# Mutating a minibinder against a lamprey variable lymphocyte receptor

The starting design is a 67-residue minibinder that lays a strand and a helix against its target, a variable lymphocyte receptor B cassette from Petromyzon marinus. All structures and binding outcomes here are computed predictions, with no measurements behind them.

Target: NEVDCQSKGLQAVPPGIPVDTAMLRLDFNKFKSLDATAFEDLGSVTYLGLESAGIESLSEGVFDHFPNLQSLWLNRNVLATLPLGVFDRLTQLDKLYLGTNQITSLPTTVFDRLTQLDKLYLGTNQITSLPT

Starting binder: MTKEERLEEAKREFFEIYRRVFAKKVKGPVFSARAVEKNNVVYVELALRRPGESEPLLYMELSYELN

This is the structural model for those sequences.
């Protein structure tokens, strides 16, 4: 079950995404910011694509709606920072793509809860320091 | 700060991520690191692979301006 909303010029996540959605494609849009209210609870989603989606900021809790998420694509956005704990509920996450953003620093423990993580890609950022 | 100093700083930072996230579940990791200086900017590429795998499990690319 796939919902494909790529390249729609979207400035907000559409309401009414079916609860049995497994792959949610929102790549190539213009969201700017996504907060904890941006998504409905979507427990079946295992793939969330937000590549090149114009994202400048994320709020804590934004991804808490996806307890079974396995792949999260946030590459090619304009993120400068990440909220502490933003990924903490994604305990099934296998792949995280954060490349080609503007991240200059990362919260110290932002990846610590991702015990299933098998790929972490941070290429092409402006990180001047890493978590200590 | 020189290219070599930037590379060493980046390696320390990269290994902290490895230690916190990957070290308990990856045996025998293969590490690669390189730095290239171009136009007063140092570009640092860091990768961690499982043995025998070509695709990295941890990949970072950082840049620094020299002052």
């Amino acid at each position: 079950n796939e919902v494909d909303c790529q390249s729609k010029g979207l400035q907000a996540v559409p309401p009414g995404i079916p609860v049995d959605t497994a792959m949610l494609r929102l790549d190539f849009n213009k969201f700017k910011s996504l907060d904890a209210t941006a998504f409905e609870d979507l427990g079946s989603v295992t793939y969330l694509g937000l590549e090149s989606a114009g994202i400048e900021s994320l709020s804590e809790g934004v991804f808490d709606h996806f307890p079974n998420l396995q792949s999260l694509w946030l590459n090619r956005n304009v993120l400068a920072t990440l909220p502490l704990g933003v990924f903490d509920r994604l305990t099934q996450l296998d792949k995280l793509y954060l490349g080609t953003n503007q991240i200059t620093s990362l919260p110290t423990t932002v990846f610590d809860r991702l015990t299933q993580l098998d790929k972490l890609y941070l290429g092409t950022n402006q990180i001047t320091s890493l978590p200590t | 700060m020189t290219k070599e100093e930037r590379l060493e700083e980046a390696k320390r930072e990269f290994f902290e991520i490895y230690r916190r996230v990957f070290a308990k579940k990856v045996k025998g990791p293969v590490f690669s690191a390189r730095a290239v200086e171009k136009n007063n900017v140092v570009y640092v590429e860091l990768a961690l692979r499982r043995p025998g795998e070509s695709e990295p499990l941890l990949y970072m690319e950082l840049s620094y301006e020299l002052n």

The binder's third strand runs alongside target residues 119–124, with Leu57 and Tyr59 making backbone hydrogen bonds. Binder Leu58, Met60 and Leu62 rest on target Leu120, Leu122 and Ile127, respectively. From the binder's first helix, Val21 and Phe22 cover target Phe111, Leu117 and Leu120. Binder Arg20 and Arg50 form salt bridges with target Asp112 and Asp118.

Each trial mutates the incumbent, the best binder so far.

## Trial 1: L57I

Q: Give a verdict on L57I: tighter, looser, or the same predicted binding?

A: About the same. Binder Ile57 keeps leucine's backbone hydrogen bond to target Leu120, and exchanging two aliphatic side chains of equal size apparently changes little. The starting design remains the incumbent.

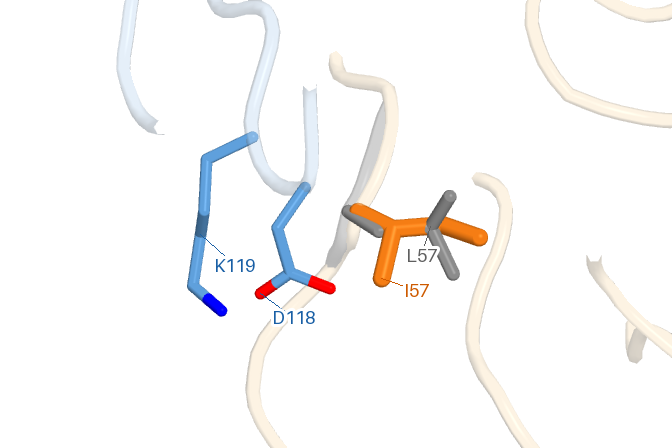
L57I is shown near target Asp118 and Lys119, with the old side chain gray, the new one orange and target residues blue. The close-ups each come from a single predicted structure, whose polar contacts are dashed; the text counts only contacts that most of the models share.

## Trial 2: R20N, R50S and P56F

Q: With R20N, R50S and P56F, is modelled binding tightened or loosened?

A: Loosened, by the look of it. The mutations remove both arginines that pair with target aspartates, along with a loop proline whose backbone bonds to target Tyr121. Lost charge pairing or a more flexible loop could be responsible, but the variant cannot be placed reliably. The incumbent stays.

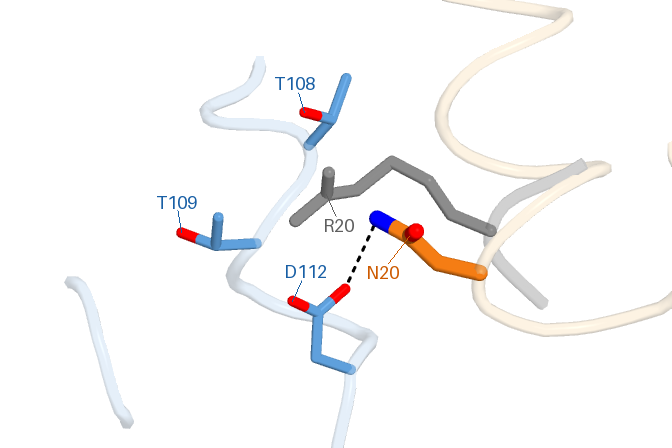
R20N is shown with target Thr108, Thr109 and Asp112.

## Trial 3: F22L, L58I and L62E

Q: Is binding expected to be tighter or looser after F22L, L58I and L62E?

A: Far looser, so none is kept. Binder Phe22 and Leu58 share target Leu120 in the incumbent, while Leu62 meets target Ile127. Reshaping two hydrophobic residues and charging a third plausibly spoils this nonpolar face, though no dependable pose shows how.

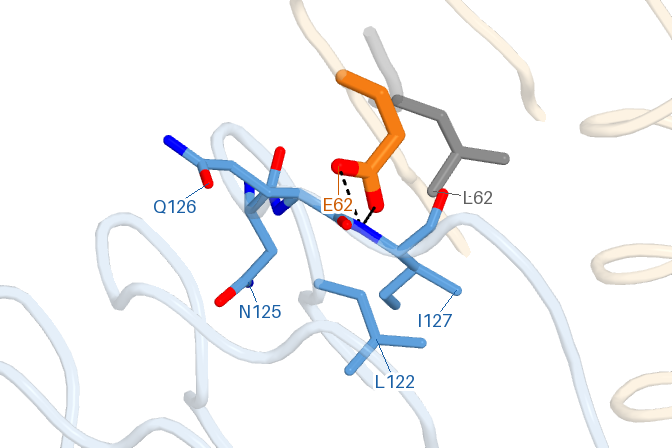
L62E is shown with target Leu122, Asn125, Gln126 and Ile127.

## Trial 4: R20H, L58Y and E61Q

Q: What is the predicted verdict on R20H, L58Y and E61Q: tighter, looser, or the same?

A: Much the same, and the incumbent stands. Binder His20 touches target Asp112 without arginine's salt bridge, and Tyr58 takes over the packing on target Leu120. Gln61 keeps contact with target Gly123 but loses the hydrogen bonds to Thr124 and Asn125. Those polar links seem dispensable in this combination.

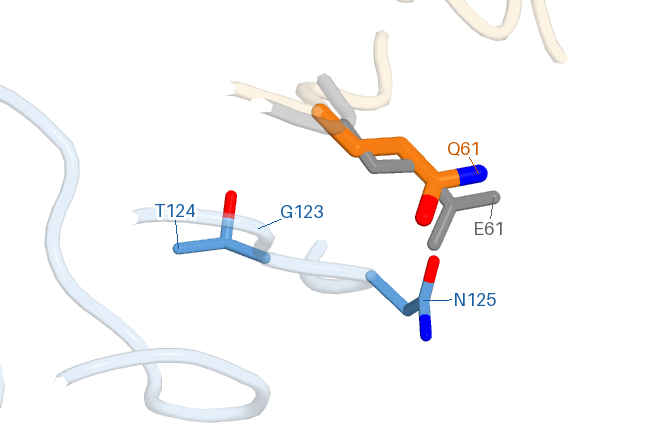
E61Q is shown with target Gly123, Thr124 and Asn125.

## Trial 5: I17V

Q: With I17V, is computed binding tightened or loosened?

A: Seemingly neither. Binder Ile17 only grazes target Leu120 and Leu122, whereas Val17 sits against target Leu106 and Thr108. The binder's strand gains a backbone bond to target Leu122 but loses contacts at Gly123 and Thr124. These changes may cancel, and Ile17 stays.

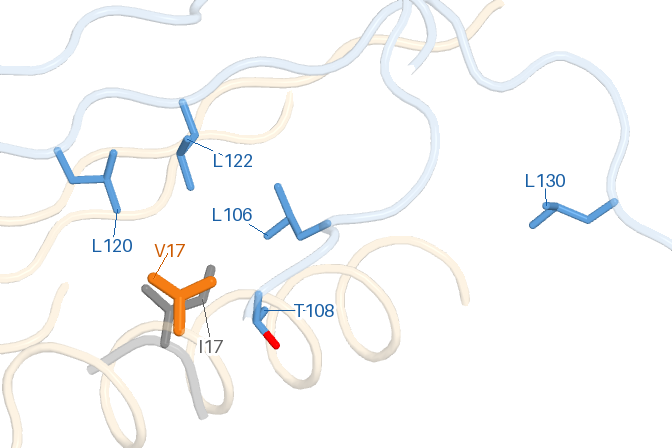
I17V is shown with target Leu106, Thr108, Leu120 and Leu122.

## Trial 6: F14P and R50Y

Q: Tighter or looser predicted binding after F14P and R50Y?

A: Far looser, and both are dropped. Binder Phe14 has no lasting target contact, but proline there probably disrupts the helix that presents Val21 and Phe22. Tyr50 also lacks the charge to pair with target Asp118. No reliable pose emerges, and the two effects cannot be separated.

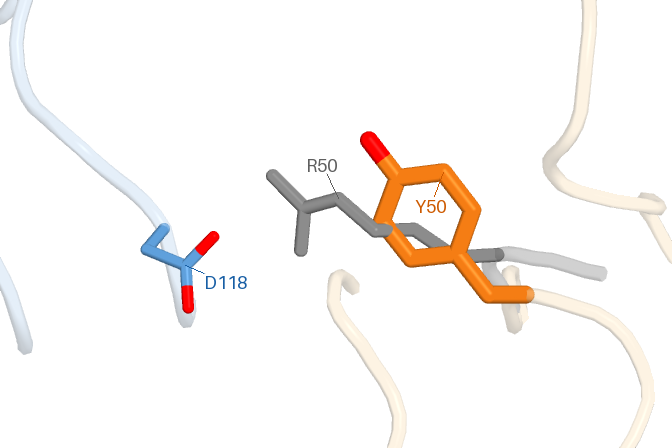
R50Y is shown near target Asp118, with the variant laid onto the incumbent's pose.

## Trial 7: L57F

Q: Give a verdict on L57F: tighter, looser, or the same modelled binding?

A: Far tighter, making this the new incumbent. Binder Phe57 retains leucine's backbone bond to target Leu120. Elsewhere, binder Arg20 gains packing on target Thr108 and Thr109, while contacts at target Gly123 and Thr124 are lost. Since isoleucine is neutral here, the aromatic ring may help seat the binder, but the contacts do not explain so large a gain.

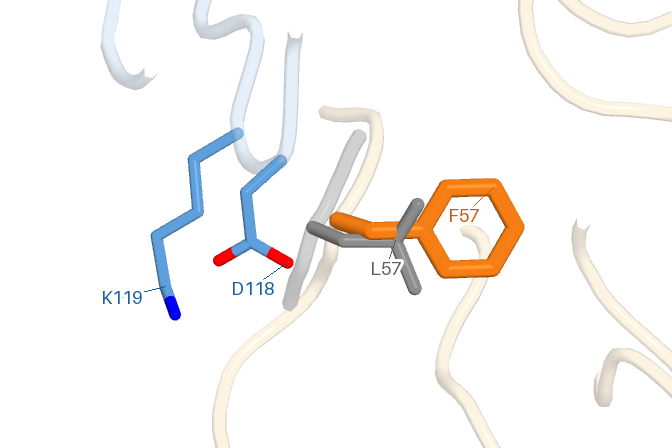
L57F is shown with target Asp118 and Lys119.

## Trial 8: R6V, E13K and Y59K

Q: With R6V, E13K and Y59K, is predicted binding tightened or loosened?

A: Tightened, it appears, and all three carry forward. Binder Val6 loses arginine's hydrogen bond to target Thr104, and Lys13 only brushes target Thr108, where glutamate packs. Lys59 preserves tyrosine's backbone bonds and its contact with target Tyr121. Binder Phe22 and Pro56 gain packing while Met60 loses some. The contacts offer no clear cause, and no single mutation can take the credit.

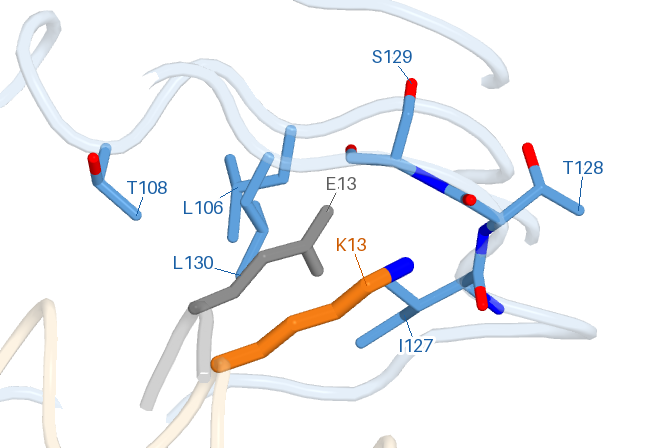
E13K is shown with target Leu106, Thr108, Ile127 and Leu130.

## Trial 9: K13F

Q: Tighter or looser computed binding after K13F?

A: Neither, really. Where lysine skims target Thr108, binder Phe13 lies against target Leu106, Thr108 and Pro131. A ring looks suited to this largely nonpolar patch, yet added contact need not mean better predicted binding. The incumbent is unchanged.

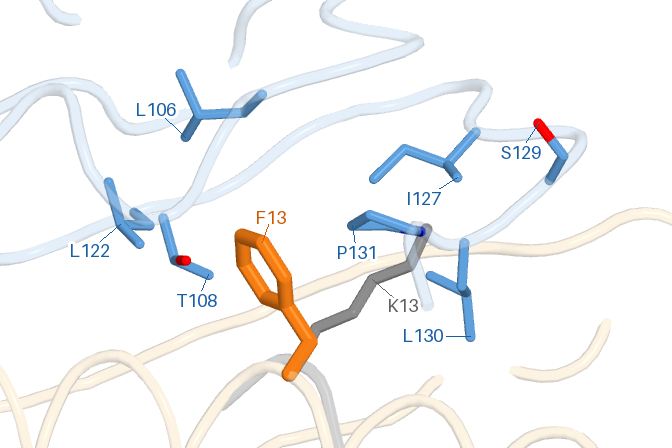
K13F is shown with target Leu106, Thr108, Leu130 and Pro131.

## Trial 10: F22Q, P56I and K59I

Q: What is the verdict on F22Q, P56I and K59I: tighter, looser, or the same predicted binding?

A: Far looser, so the incumbent holds. Binder Gln22 gives up phenylalanine's contacts with target Leu117, Asp118 and Leu120. The backbone bond from position 56 moves from target Tyr121 to Lys119, and binder Ile59 and Glu61 lose theirs to target Leu122. The binder shifts, and its Lys25 releases the target backbone. Losing the hydrophobic anchor at 22 is a likely contributor, though it is not tested alone.

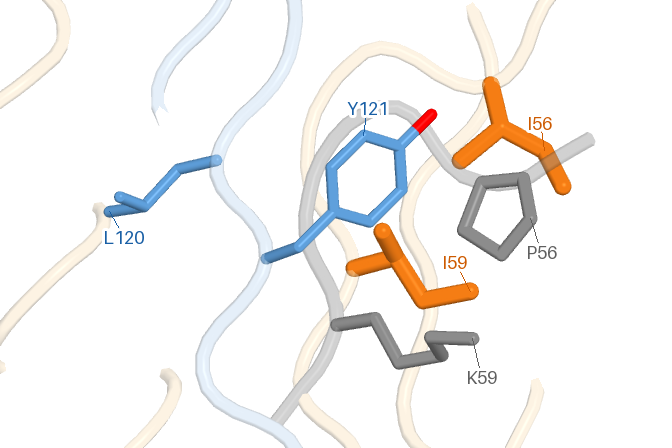
K59I and P56I are shown with target Leu120 and Tyr121.

## Trial 11: F22T and F57I

Q: With F22T and F57I, is modelled binding tightened or loosened?

A: Greatly loosened, by the look of it, and neither is kept. The variant has no trustworthy pose. Threonine is probably too small and polar to cover target Leu117 and Leu120 as binder Phe22 does. Trials 1 and 7 also favor phenylalanine over isoleucine at 57, so both mutations may contribute.

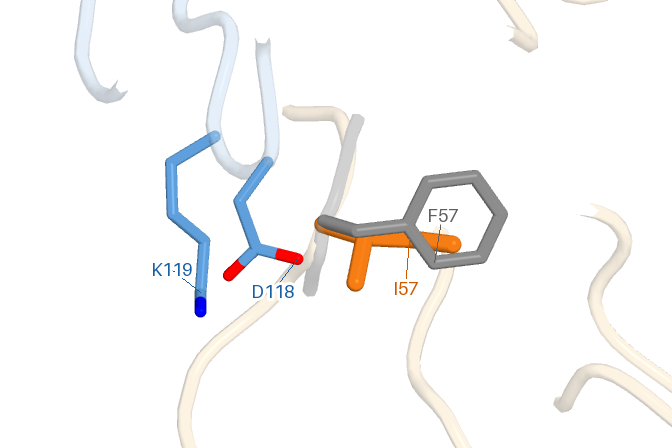
F57I is shown with target Asp118 and Lys119.

## Trial 12: E9G and K13L

Q: Is binding expected to be tighter or looser after E9G and K13L?

A: Tighter, and both join the incumbent. Binder Leu13 trades lysine's faint touch on target Thr108 for packing on Leu106 and Pro131. Gly9 just reaches target Leu130 and Pro131, whereas glutamate has no stable contact, and binder Arg12 now meets target Pro131 and Thr132. Less bulk at 9 may let the target's tail approach, although neither mutation is isolated.

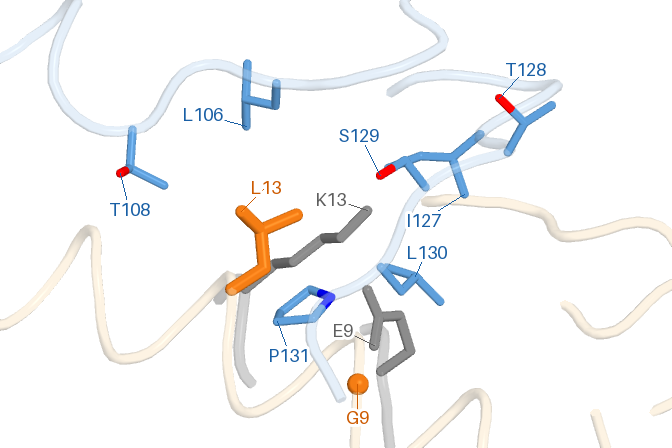
K13L and E9G are shown with target Leu106, Thr108, Leu130 and Pro131.

## Trial 13: L13F and S63N

Q: Give a verdict on L13F and S63N: tighter, looser, or the same computed binding?

A: About the same. Binder Phe13 keeps target Leu106 and exchanges Pro131 for Ile127 and Leu130. Asn63 retains serine's backbone bond to target Thr124, with the other moving from Ile127 to Gln126. These look like even trades, and the incumbent stays.

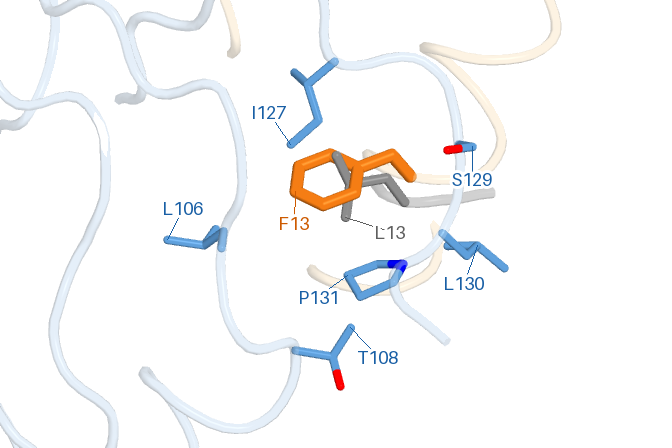
L13F is shown with target Leu106, Ile127, Leu130 and Pro131.

## Trial 14: M60F

Q: With M60F, is predicted binding tightened or loosened?

A: Seemingly neither. Binder Phe60 rests on target Leu122 just as methionine does, while binder Ser63 loses a backbone bond to target Ile127. Either hydrophobic side chain appears adequate, so Met60 remains.

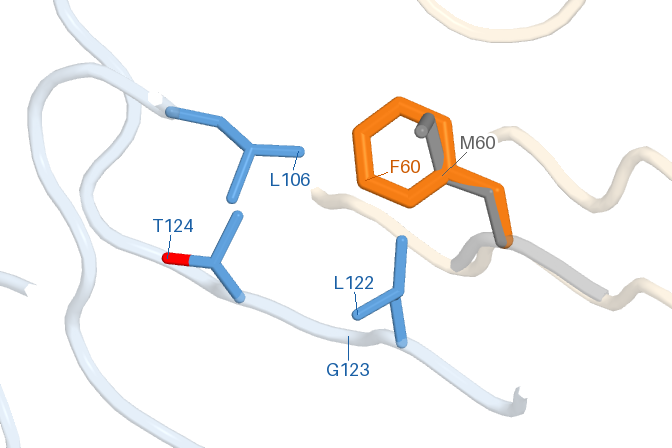
M60F is shown with target Leu106, Leu122, Gly123 and Thr124.

## Trial 15: E55D

Q: Tighter or looser modelled binding after E55D?

A: Neither, really. This binder loop residue makes only glancing contact with target Lys119 and Tyr121, before and after. Shortening a peripheral side chain while keeping its charge presumably disturbs little. Glu55 stays.

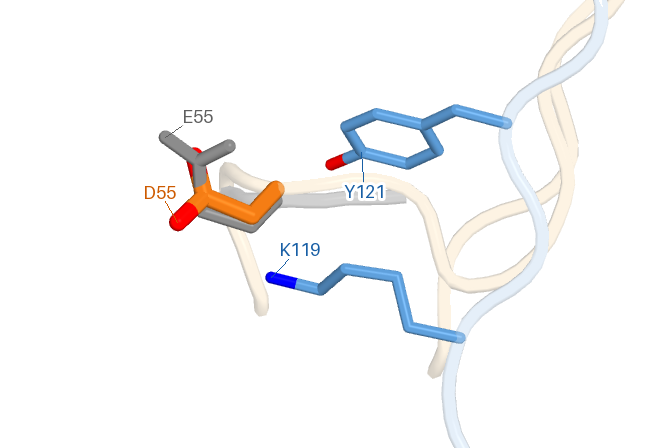
E55D is shown with target Lys119 and Tyr121.

## Trial 16: Y64V

Q: What is the predicted verdict on Y64V: tighter, looser, or the same?

A: Roughly the same, and the incumbent stands. Binder Tyr64 lies across target Ile127, Thr128 and Leu130, while valine scarcely reaches Ile127 and Leu130. Packing at this end of the strand seems to contribute little.

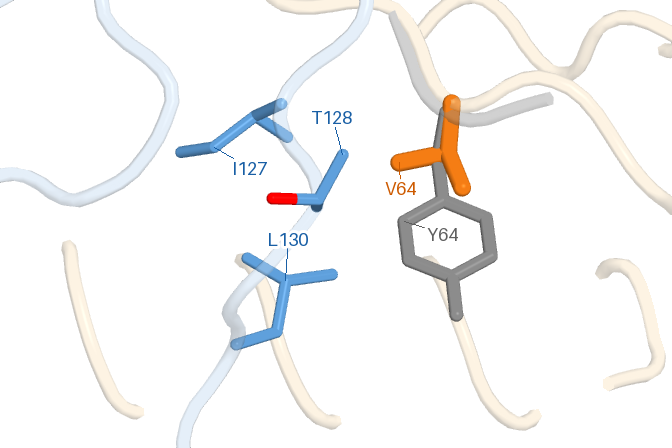
Y64V is shown with target Ile127, Thr128 and Leu130.

## Trial 17: G9W and A10V

Q: With G9W and A10V, is computed binding tightened or loosened?

A: Loosened, it appears, so both are dropped. Binder Trp9 presses on target Leu130 and Pro131, which glycine only grazes, and Val10 loses alanine's light touch on target Leu130. Binder Arg12 also loses its packing on target Pro131 and Thr132. The added bulk may hold the target's tail away from that arginine.

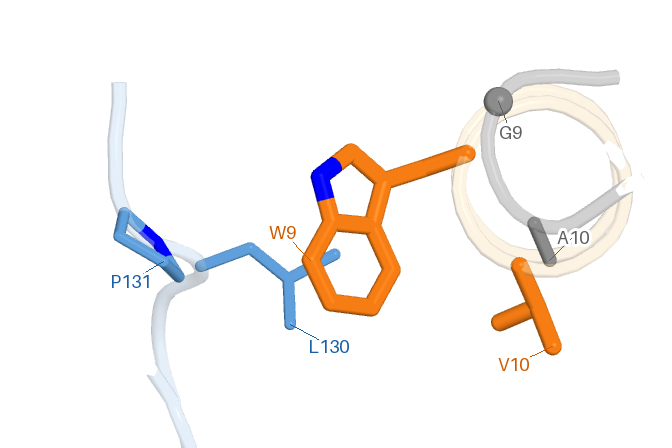
G9W and A10V are shown with target Leu130 and Pro131.

## The final design: R6V, E9G, E13L, L57F and Y59K

The incumbent from trial 12 is the best overall. It is predicted to bind far better than the start, with a confidently modelled interface.

Final binder: MTKEEVLEGAKRLFFEIYRRVFAKKVKGPVFSARAVEKNNVVYVELALRRPGESEPFLKMELSYELN

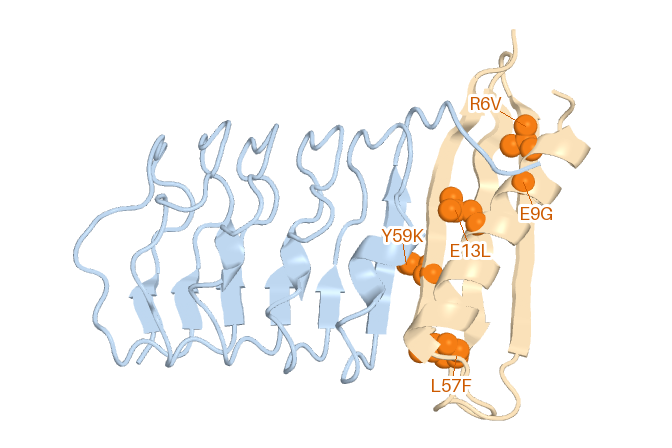
The final complex shows the target in pale blue and the binder in pale orange, with side chains that differ from the start as orange spheres.

## What this target wants

The predictions favor a binder strand whose positions 57, 59, 61 and 63 make backbone bonds to target Leu120, Leu122, Thr124 and Ile127. Phenylalanine at 57 is the only mutation that improves predicted binding when tested alone. Positions 59, 61 and 63 accept polar side chains. Between them, the favored designs keep hydrophobic residues at 58, 60 and 62, with aromatics tolerated at 58 and 60.

On the binder's helix, the predictions favor Val21 and Phe22 over the patch around target Leu117, and glycine at 9 together with leucine or phenylalanine at 13, near the target's tail. Binder Arg20, Lys25 and Arg50 supply polar links, although the Arg20 salt bridge appears replaceable. Binder positions 17, 55 and 64 tolerate the smaller residues tried.

The predictions disfavor combinations that shrink binder Phe22 or make it polar, charge position 62, put proline in the helix, replace Arg50 or Pro56, or add bulk at 9 and 10. Each of these warnings comes from mutations made together, so their individual costs remain uncertain.